# A nanobody against a DUF5615 domain-containing protein

Target, a bacterial DUF5615 domain-containing protein: MKFLVDENVGQSVVRYLVEKGYNVVVATSKELVSREDAFLLNYAFHEERVIITNDKDFGFLVYHQKLPSYGIILFRFTQELPSCKIEALETILSRKPEQILNHFIVASEGKIRSRPLIR

Starting nanobody, numbered sequentially along its chain: EVQLVESGGGLVQAGGSLRLFCAASGFSVRNSHIAWLRQAPGKRREWVATIFPDGPIFYADSVKDRFTISRDNAKNTVSLQMNSLKPEDTAIYFCARLDLRPGGQYILMKLYWGQGTQVTVSS

All structures and effects on binding are computed estimates, untested by experiment.

## The CDR3 strand and its surroundings

Lysine in place of Ile107 is predicted to make the binder more potent than the starting design. Ile107, in CDR3, forms backbone hydrogen bonds with the target's Val24 and Val26 and rests its side chain on Val25 between them. Lysine keeps the backbone pairing and gives up the side-chain contact, while the binder's Leu100 and Leu108 gain contacts with target Val25 and Val26, respectively. The benefit may come from the loop settling differently along the strand. Lys107 is carried forward.

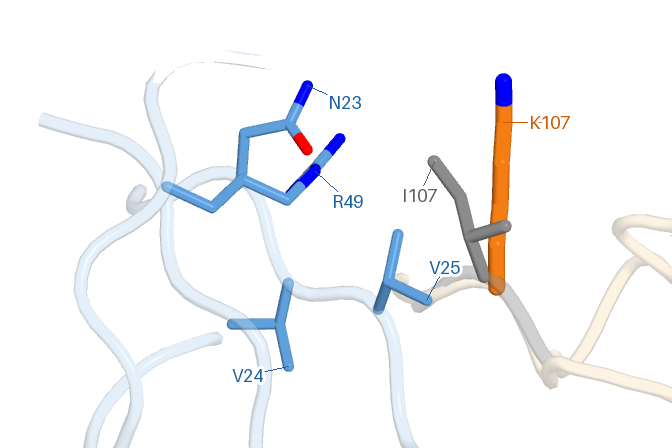
Lysine (orange) in place of Ile107 (gray), with target Asn23, Val24, Val25 and Arg49 in blue. Here and below, any dashes link polar atoms that lie close in one sampled model; the description keeps to bonds found in a majority of the models.

If the binder takes tryptophan in place of Leu100, its complex is expected to form far less readily than that of the best design so far. Leu100, in CDR3, lies against the target's Val25. The variant cannot be placed reliably on the target, so its contacts are unknown. One possibility is that the indole ring is too bulky for a space that suits leucine. Leu100 stays.

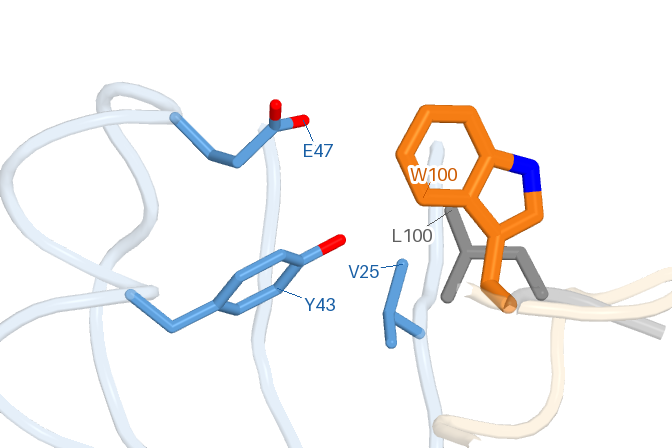
Tryptophan in place of Leu100, with target Val25, Tyr43 and Glu47.

With isoleucine in place of Ala35, glutamine in place of Tyr106 and arginine in place of Leu111, predicted binding is far weaker than for the best design so far. Ala35 in CDR1 meets target Phe39, and Tyr106 in CDR3 covers target Val14, Val18, Val24 and Val26. Leu111, also in CDR3, contacts target Leu32 and Phe39 and hydrogen-bonds through its backbone to target Glu31. No dependable arrangement emerges for the variant. Polar side chains probably suit these hydrophobic patches poorly, but the mutations cannot be judged separately. All are dropped.

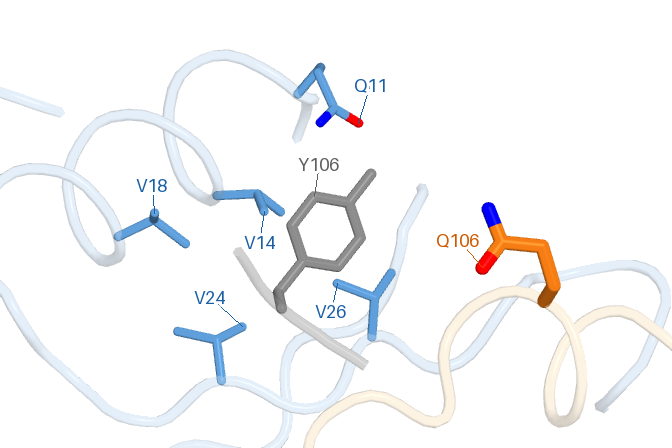
Glutamine in place of Tyr106, overlaid on the earlier design's pose, with target Gln11, Val14, Val18, Val24 and Val26.

The design with threonine in place of Asp54, leucine in place of Gln105 and lysine in place of Leu111 is modeled as a far weaker binder than the best design so far. Beforehand, Asp54 in CDR2 grazes target His46, and Gln105 in CDR3 leans on target Val18. Afterward, the binder's position is uncertain. This design again puts a positive charge where Leu111 meets target Leu32 and Phe39, a plausible cause, though the other mutations may contribute. None is kept.

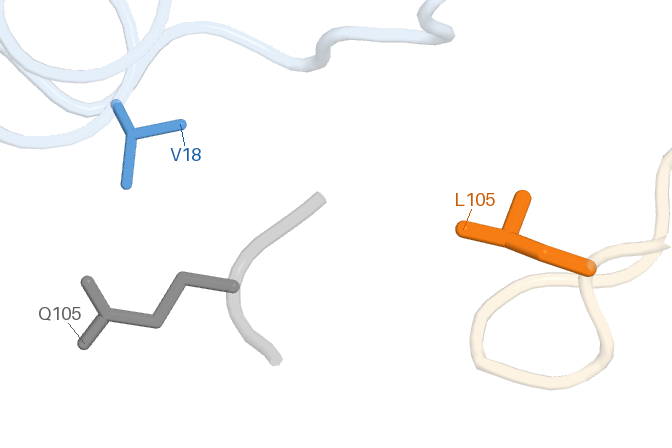
Leucine in place of Gln105, overlaid on the earlier design's pose, with target Val18.

## CDR2 and CDR3 against the target's helices

Tyrosine in place of Phe52 is predicted to render the binder more potent than the best design so far. The phenylalanine, in CDR2, sits against Tyr43 and His46 on a target helix. Tyrosine preserves both contacts and adds hydrogen bonds to target Asn42 and to the backbone of target Asn42 and Tyr43. In this setting, its hydroxyl appears to find polar partners without displacing the ring. Tyr52 is carried forward.

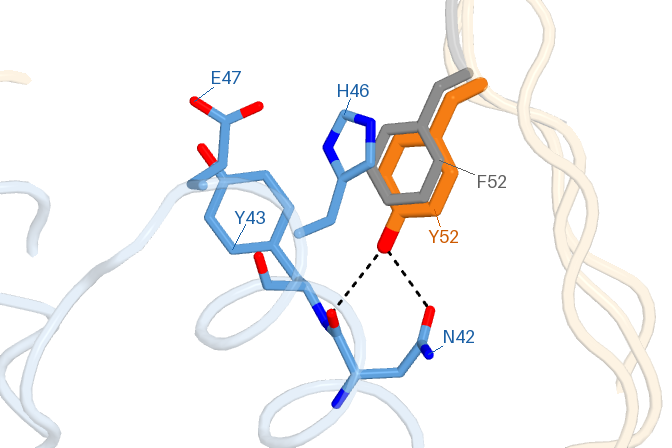
Tyrosine in place of Phe52, with target Asn42, Tyr43, His46 and Glu47.

If the binder takes tyrosine in place of Phe58, serine in place of Gly103 and phenylalanine in place of Leu111, the complex is expected to form more readily than with the best design so far. Tyr58 in CDR2 keeps the contacts with target Asn42 and His46 and adds Phe45 of the same helix. Where Leu111 now reaches only target Phe39, Phe111 also meets target Glu31 and Val33, although the binder's Leu98 loses its contact with that phenylalanine. Position 103 in CDR3 has no lasting contact before or after. Broader aromatic coverage may explain the gain, but no mutation is isolated. All three are carried forward.

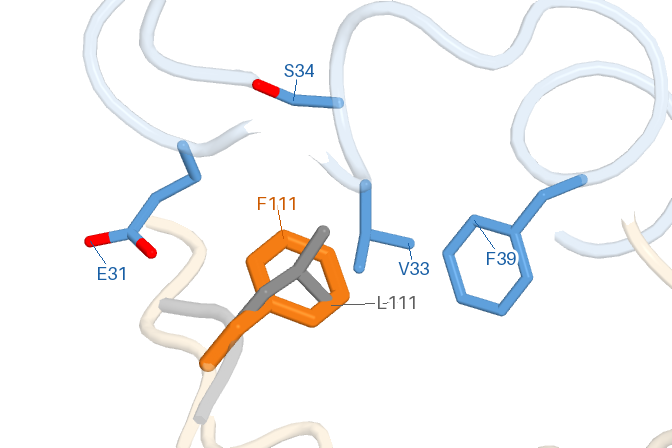
Phenylalanine in place of Leu111, with target Glu31, Val33, Ser34 and Phe39.

With isoleucine in place of Tyr52, isoleucine in place of Tyr106 and serine in place of Leu108, computed binding is far weaker than for the best design so far. Ile52 loses the hydrogen bonds and retains only target His46. Ile106 reaches target Val14 and Val26 but no longer Val18 or Val24. Ser108 only skims target Val26 and Thr28, where leucine rests. The smaller side chains probably leave too much surface uncovered, despite new contacts elsewhere, such as binder Trp47 with target Leu67. The design is set aside.

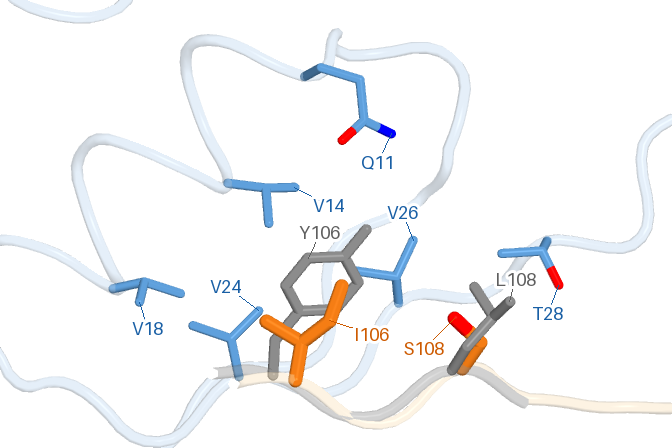
Isoleucine in place of Tyr106 and serine in place of Leu108, with target Val14, Val18, Val24, Val26 and Thr28.

The variant with glycine in place of Gln105 is predicted to be a stronger binder than the best design so far. Glutamine lies against Val18 in a target helix, whereas glycine hardly reaches it, so the contacts do not explain the gain. Glycine allows backbone angles that other residues disfavor, which might ease the loop beside the binder's Tyr106. Gly105 is carried forward.

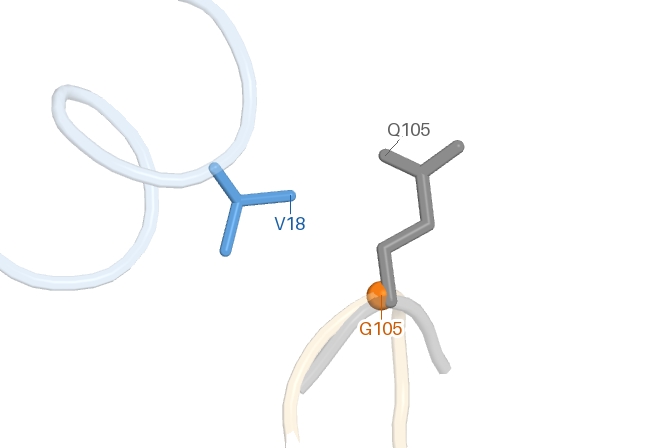
Glycine in place of Gln105, with target Val18.

## The binder's position 52 and the CDR3 strand

Leucine in place of Tyr52 is predicted to leave the binder far less potent than the best design so far. Tyrosine hydrogen-bonds to target Asn42 and rests on target Tyr43 and His46, while leucine holds no steady contact. The binder's Leu37, Trp47 and Pro56 also lose target Val33, Glu36 and His46, respectively. Hydrophobicity alone seems insufficient here, and the helix may need a flat ring. Tyr52 stays.

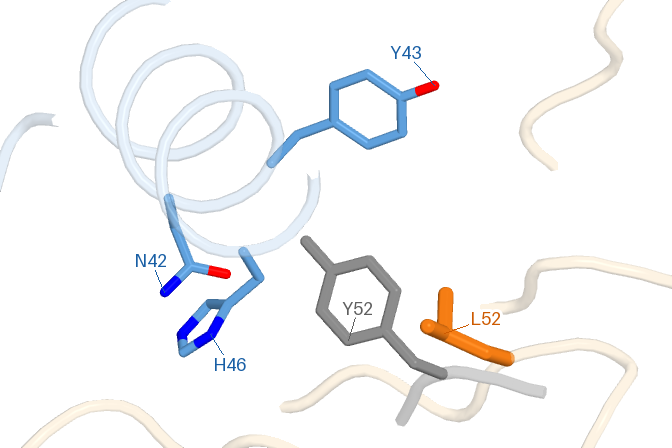
Leucine in place of Tyr52, with target Asn42, Tyr43 and His46.

If the binder carries glycine in place of Tyr52, its complex is expected to form far less readily than that of the best design so far. Glycine keeps none of the tyrosine's contacts, and the binder's Leu37, Trp47 and Pro56 lose the same partners as with leucine. Framework residues Arg44 and Arg45 gain salt bridges with target Asp57 and Glu36, respectively, but these apparently cannot make up for the missing ring. The mutation is dropped.

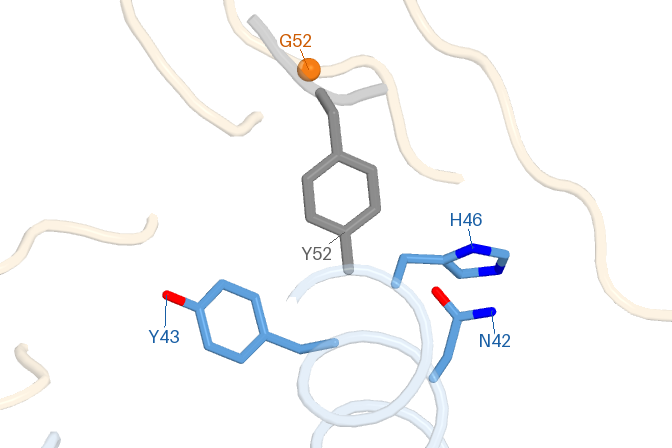
Glycine in place of Tyr52, with target Asn42, Tyr43 and His46.

With asparagine in place of Leu108, predicted binding is about the same as for the best design so far. Leucine lies across target Val26 and Thr28, and asparagine only brushes the valine. This side-chain contact therefore seems to contribute little, which suggests that the earlier design containing Ser108 suffers mainly from losing its tyrosines. Leu108 stays.

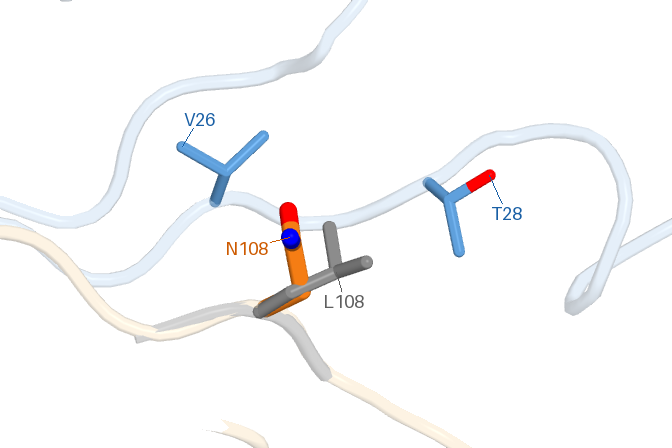
Asparagine in place of Leu108, with target Val26 and Thr28.

The design with methionine in place of Tyr52, threonine in place of Tyr58 and isoleucine in place of Met109 is modeled as a far weaker binder than the best design so far. Met52 keeps only target His46. Thr58 touches and hydrogen-bonds to target Asn42, but loses the tyrosine's contact and hydrogen bond with target His46. In CDR3, Met109 nestles among target Leu4, Val25, Ala27, Leu40 and Tyr43. The shorter isoleucine keeps most of these and the backbone bond to target Val26, but misses target Leu40. Losing the ring at 52 is a likely contributor, though the shares are unresolved. None is kept.

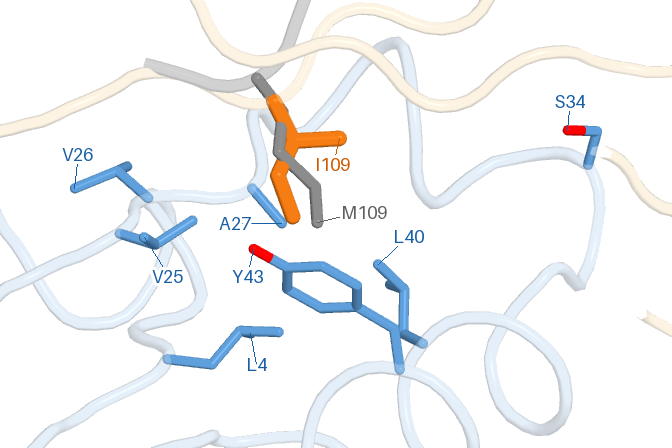
Isoleucine in place of Met109, with target Leu4, Val25, Val26, Ala27, Leu40 and Tyr43.

Phenylalanine in place of Tyr52 is predicted to leave the binder about as potent as the best design so far. The hydrogen bond to target Asn42 disappears, as does the contact of binder Trp113 with target Val33, but the ring still meets target Tyr43 and His46. The ring thus appears to matter most, and the hydroxyl's earlier benefit may depend on the surrounding sequence. Tyr52 is retained.

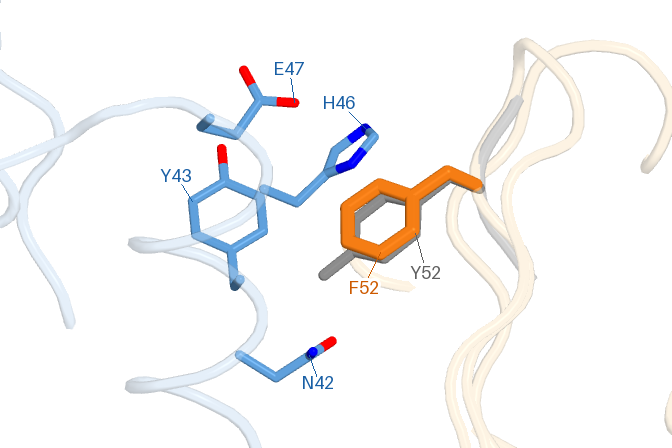
Phenylalanine in place of Tyr52, with target Asn42, Tyr43, His46 and Glu47.

## Around the target's His46 and along its strand

If the binder takes alanine in place of Asp54, isoleucine in place of Lys107 and tyrosine in place of Phe111, the complex is expected to form far less readily than with the best design so far. Ala54 loses a faint contact with target His46, Ile107 regains target Val25, and Tyr111 keeps target Val33 and Phe39 but not Glu31. Among other shifts, binder Tyr52 loses its hydrogen bond to target Asn42, and binder Arg44 gains a salt bridge with target Asp57. The binder seems to sit differently, and no single mutation can be blamed. All are dropped.

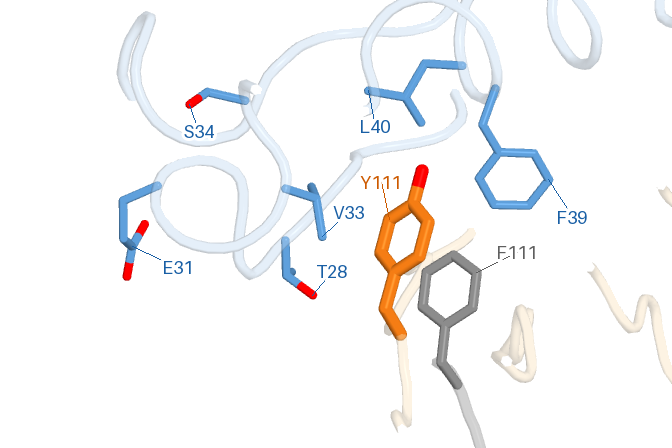
Tyrosine in place of Phe111, with target Thr28, Glu31, Val33, Ser34, Phe39 and Leu40.

With arginine in place of Tyr58, asparagine in place of Gly104 and alanine in place of Gly105, computed binding is far weaker than for the best design so far. Tyr58 lies against target Asn42 and His46 and hydrogen-bonds to the latter, while both CDR3 glycines graze target Val18. The variant yields no trustworthy model of the complex. Losing the ring, stiffening the loop or both could be responsible. The design is set aside.

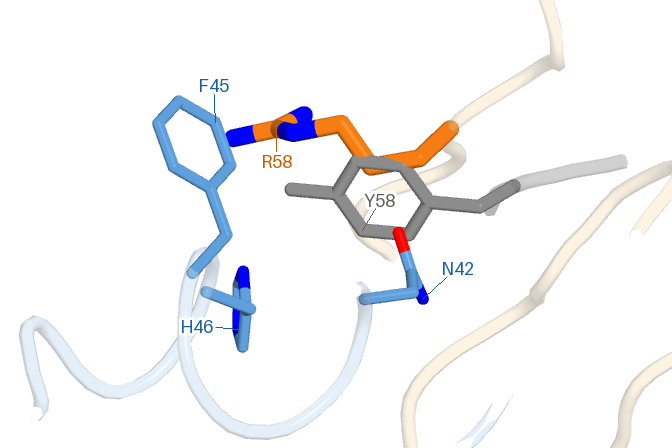
Arginine in place of Tyr58, with target Asn42, Phe45 and His46.

The variant with threonine in place of Asp54 is predicted to be a far weaker binder than the best design so far. Aspartate makes only glancing contact with target His46 and threonine has no steady partner, a difference that hardly explains the result. However, the binder's Leu37, Tyr52 and Met109 lose target Val33, Tyr43 and Leu4, respectively. Aspartate often stabilizes turns and may hold CDR2 in shape, which could also bear on both earlier designs that replace it. Asp54 stays.

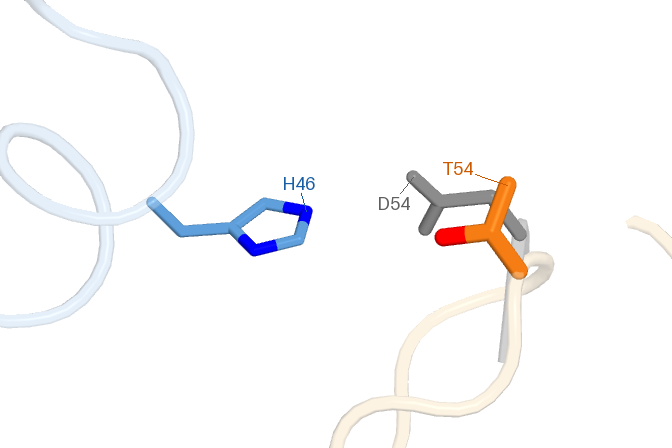
Threonine in place of Asp54, with target His46.

Leucine in place of Lys107 is predicted to leave the binder about as potent as the best design so far. The backbone bonds to target Val24 and Val26 persist, and leucine adds contact with target Val25 to no evident benefit. A positive charge therefore seems unnecessary, and lysine's advantage over isoleucine may instead reflect the removal of a branch next to the backbone. Lys107 is retained.

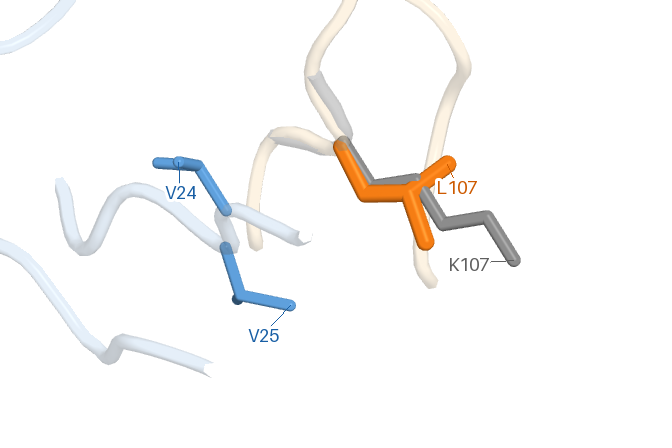
Leucine in place of Lys107, with target Val24 and Val25.

If the binder carries tyrosine in place of Leu108, its complex is expected to form about as readily as that of the best design so far. Tyrosine keeps target Thr28 and gives up target Val26, while binder Met109 gains a backbone hydrogen bond to that threonine. Together with the asparagine result, this suggests a tolerant position. Leu108 stays.

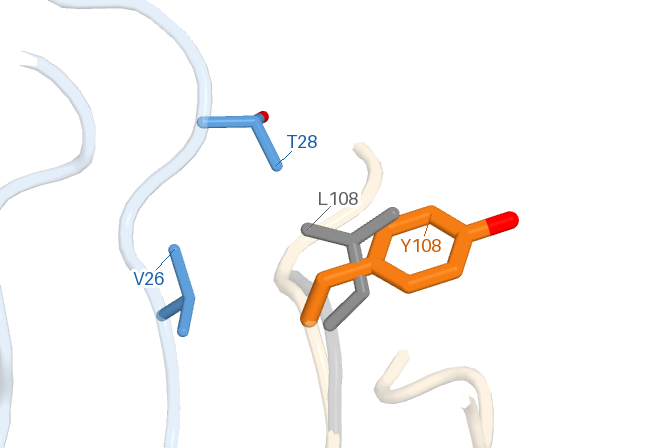
Tyrosine in place of Leu108, with target Val26 and Thr28.

## The whole interface

The best design overall carries Tyr52, Tyr58, Ser103, Gly105, Lys107 and Phe111. It is predicted to bind far more strongly than the starting nanobody, and its interface is modeled with confidence.

Final sequence: EVQLVESGGGLVQAGGSLRLFCAASGFSVRNSHIAWLRQAPGKRREWVATIYPDGPIYYADSVKDRFTISRDNAKNTVSLQMNSLKPEDTAIYFCARLDLRPSGGYKLMKFYWGQGTQVTVSS

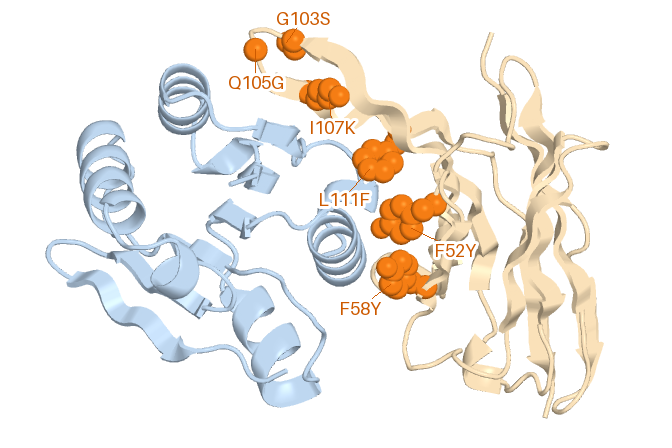
The final complex, with the target pale blue, the binder pale orange and side chains that differ from the start as orange spheres.

The predictions favor a binder whose CDR3 pairs its backbone with the target's Val24 and Val26 and covers the hydrophobic surfaces nearby. The binder's Tyr106 spans a cluster of valines, Met109 reaches target Leu4 and Leu40, and Phe111 covers target Val33 and Phe39, although these three positions are varied only alongside others. Glycine is favored over glutamine at binder position 105, lysine or leucine suits 107, and 108 accepts quite different side chains.

Along the target helix bearing Asn42, Tyr43 and His46, the predictions favor tyrosine or phenylalanine at binder position 52, with Asp54 preserved despite its slight contact. The binder's Tyr58 and framework Trp47 also line this helix, though their individual contributions are untested.

The clearest things to avoid in the binder are leucine or glycine at 52, threonine at 54 and tryptophan at 100. Combined mutations also argue, less firmly, against a positive charge at 111 and against removing the rings at 58 and 106.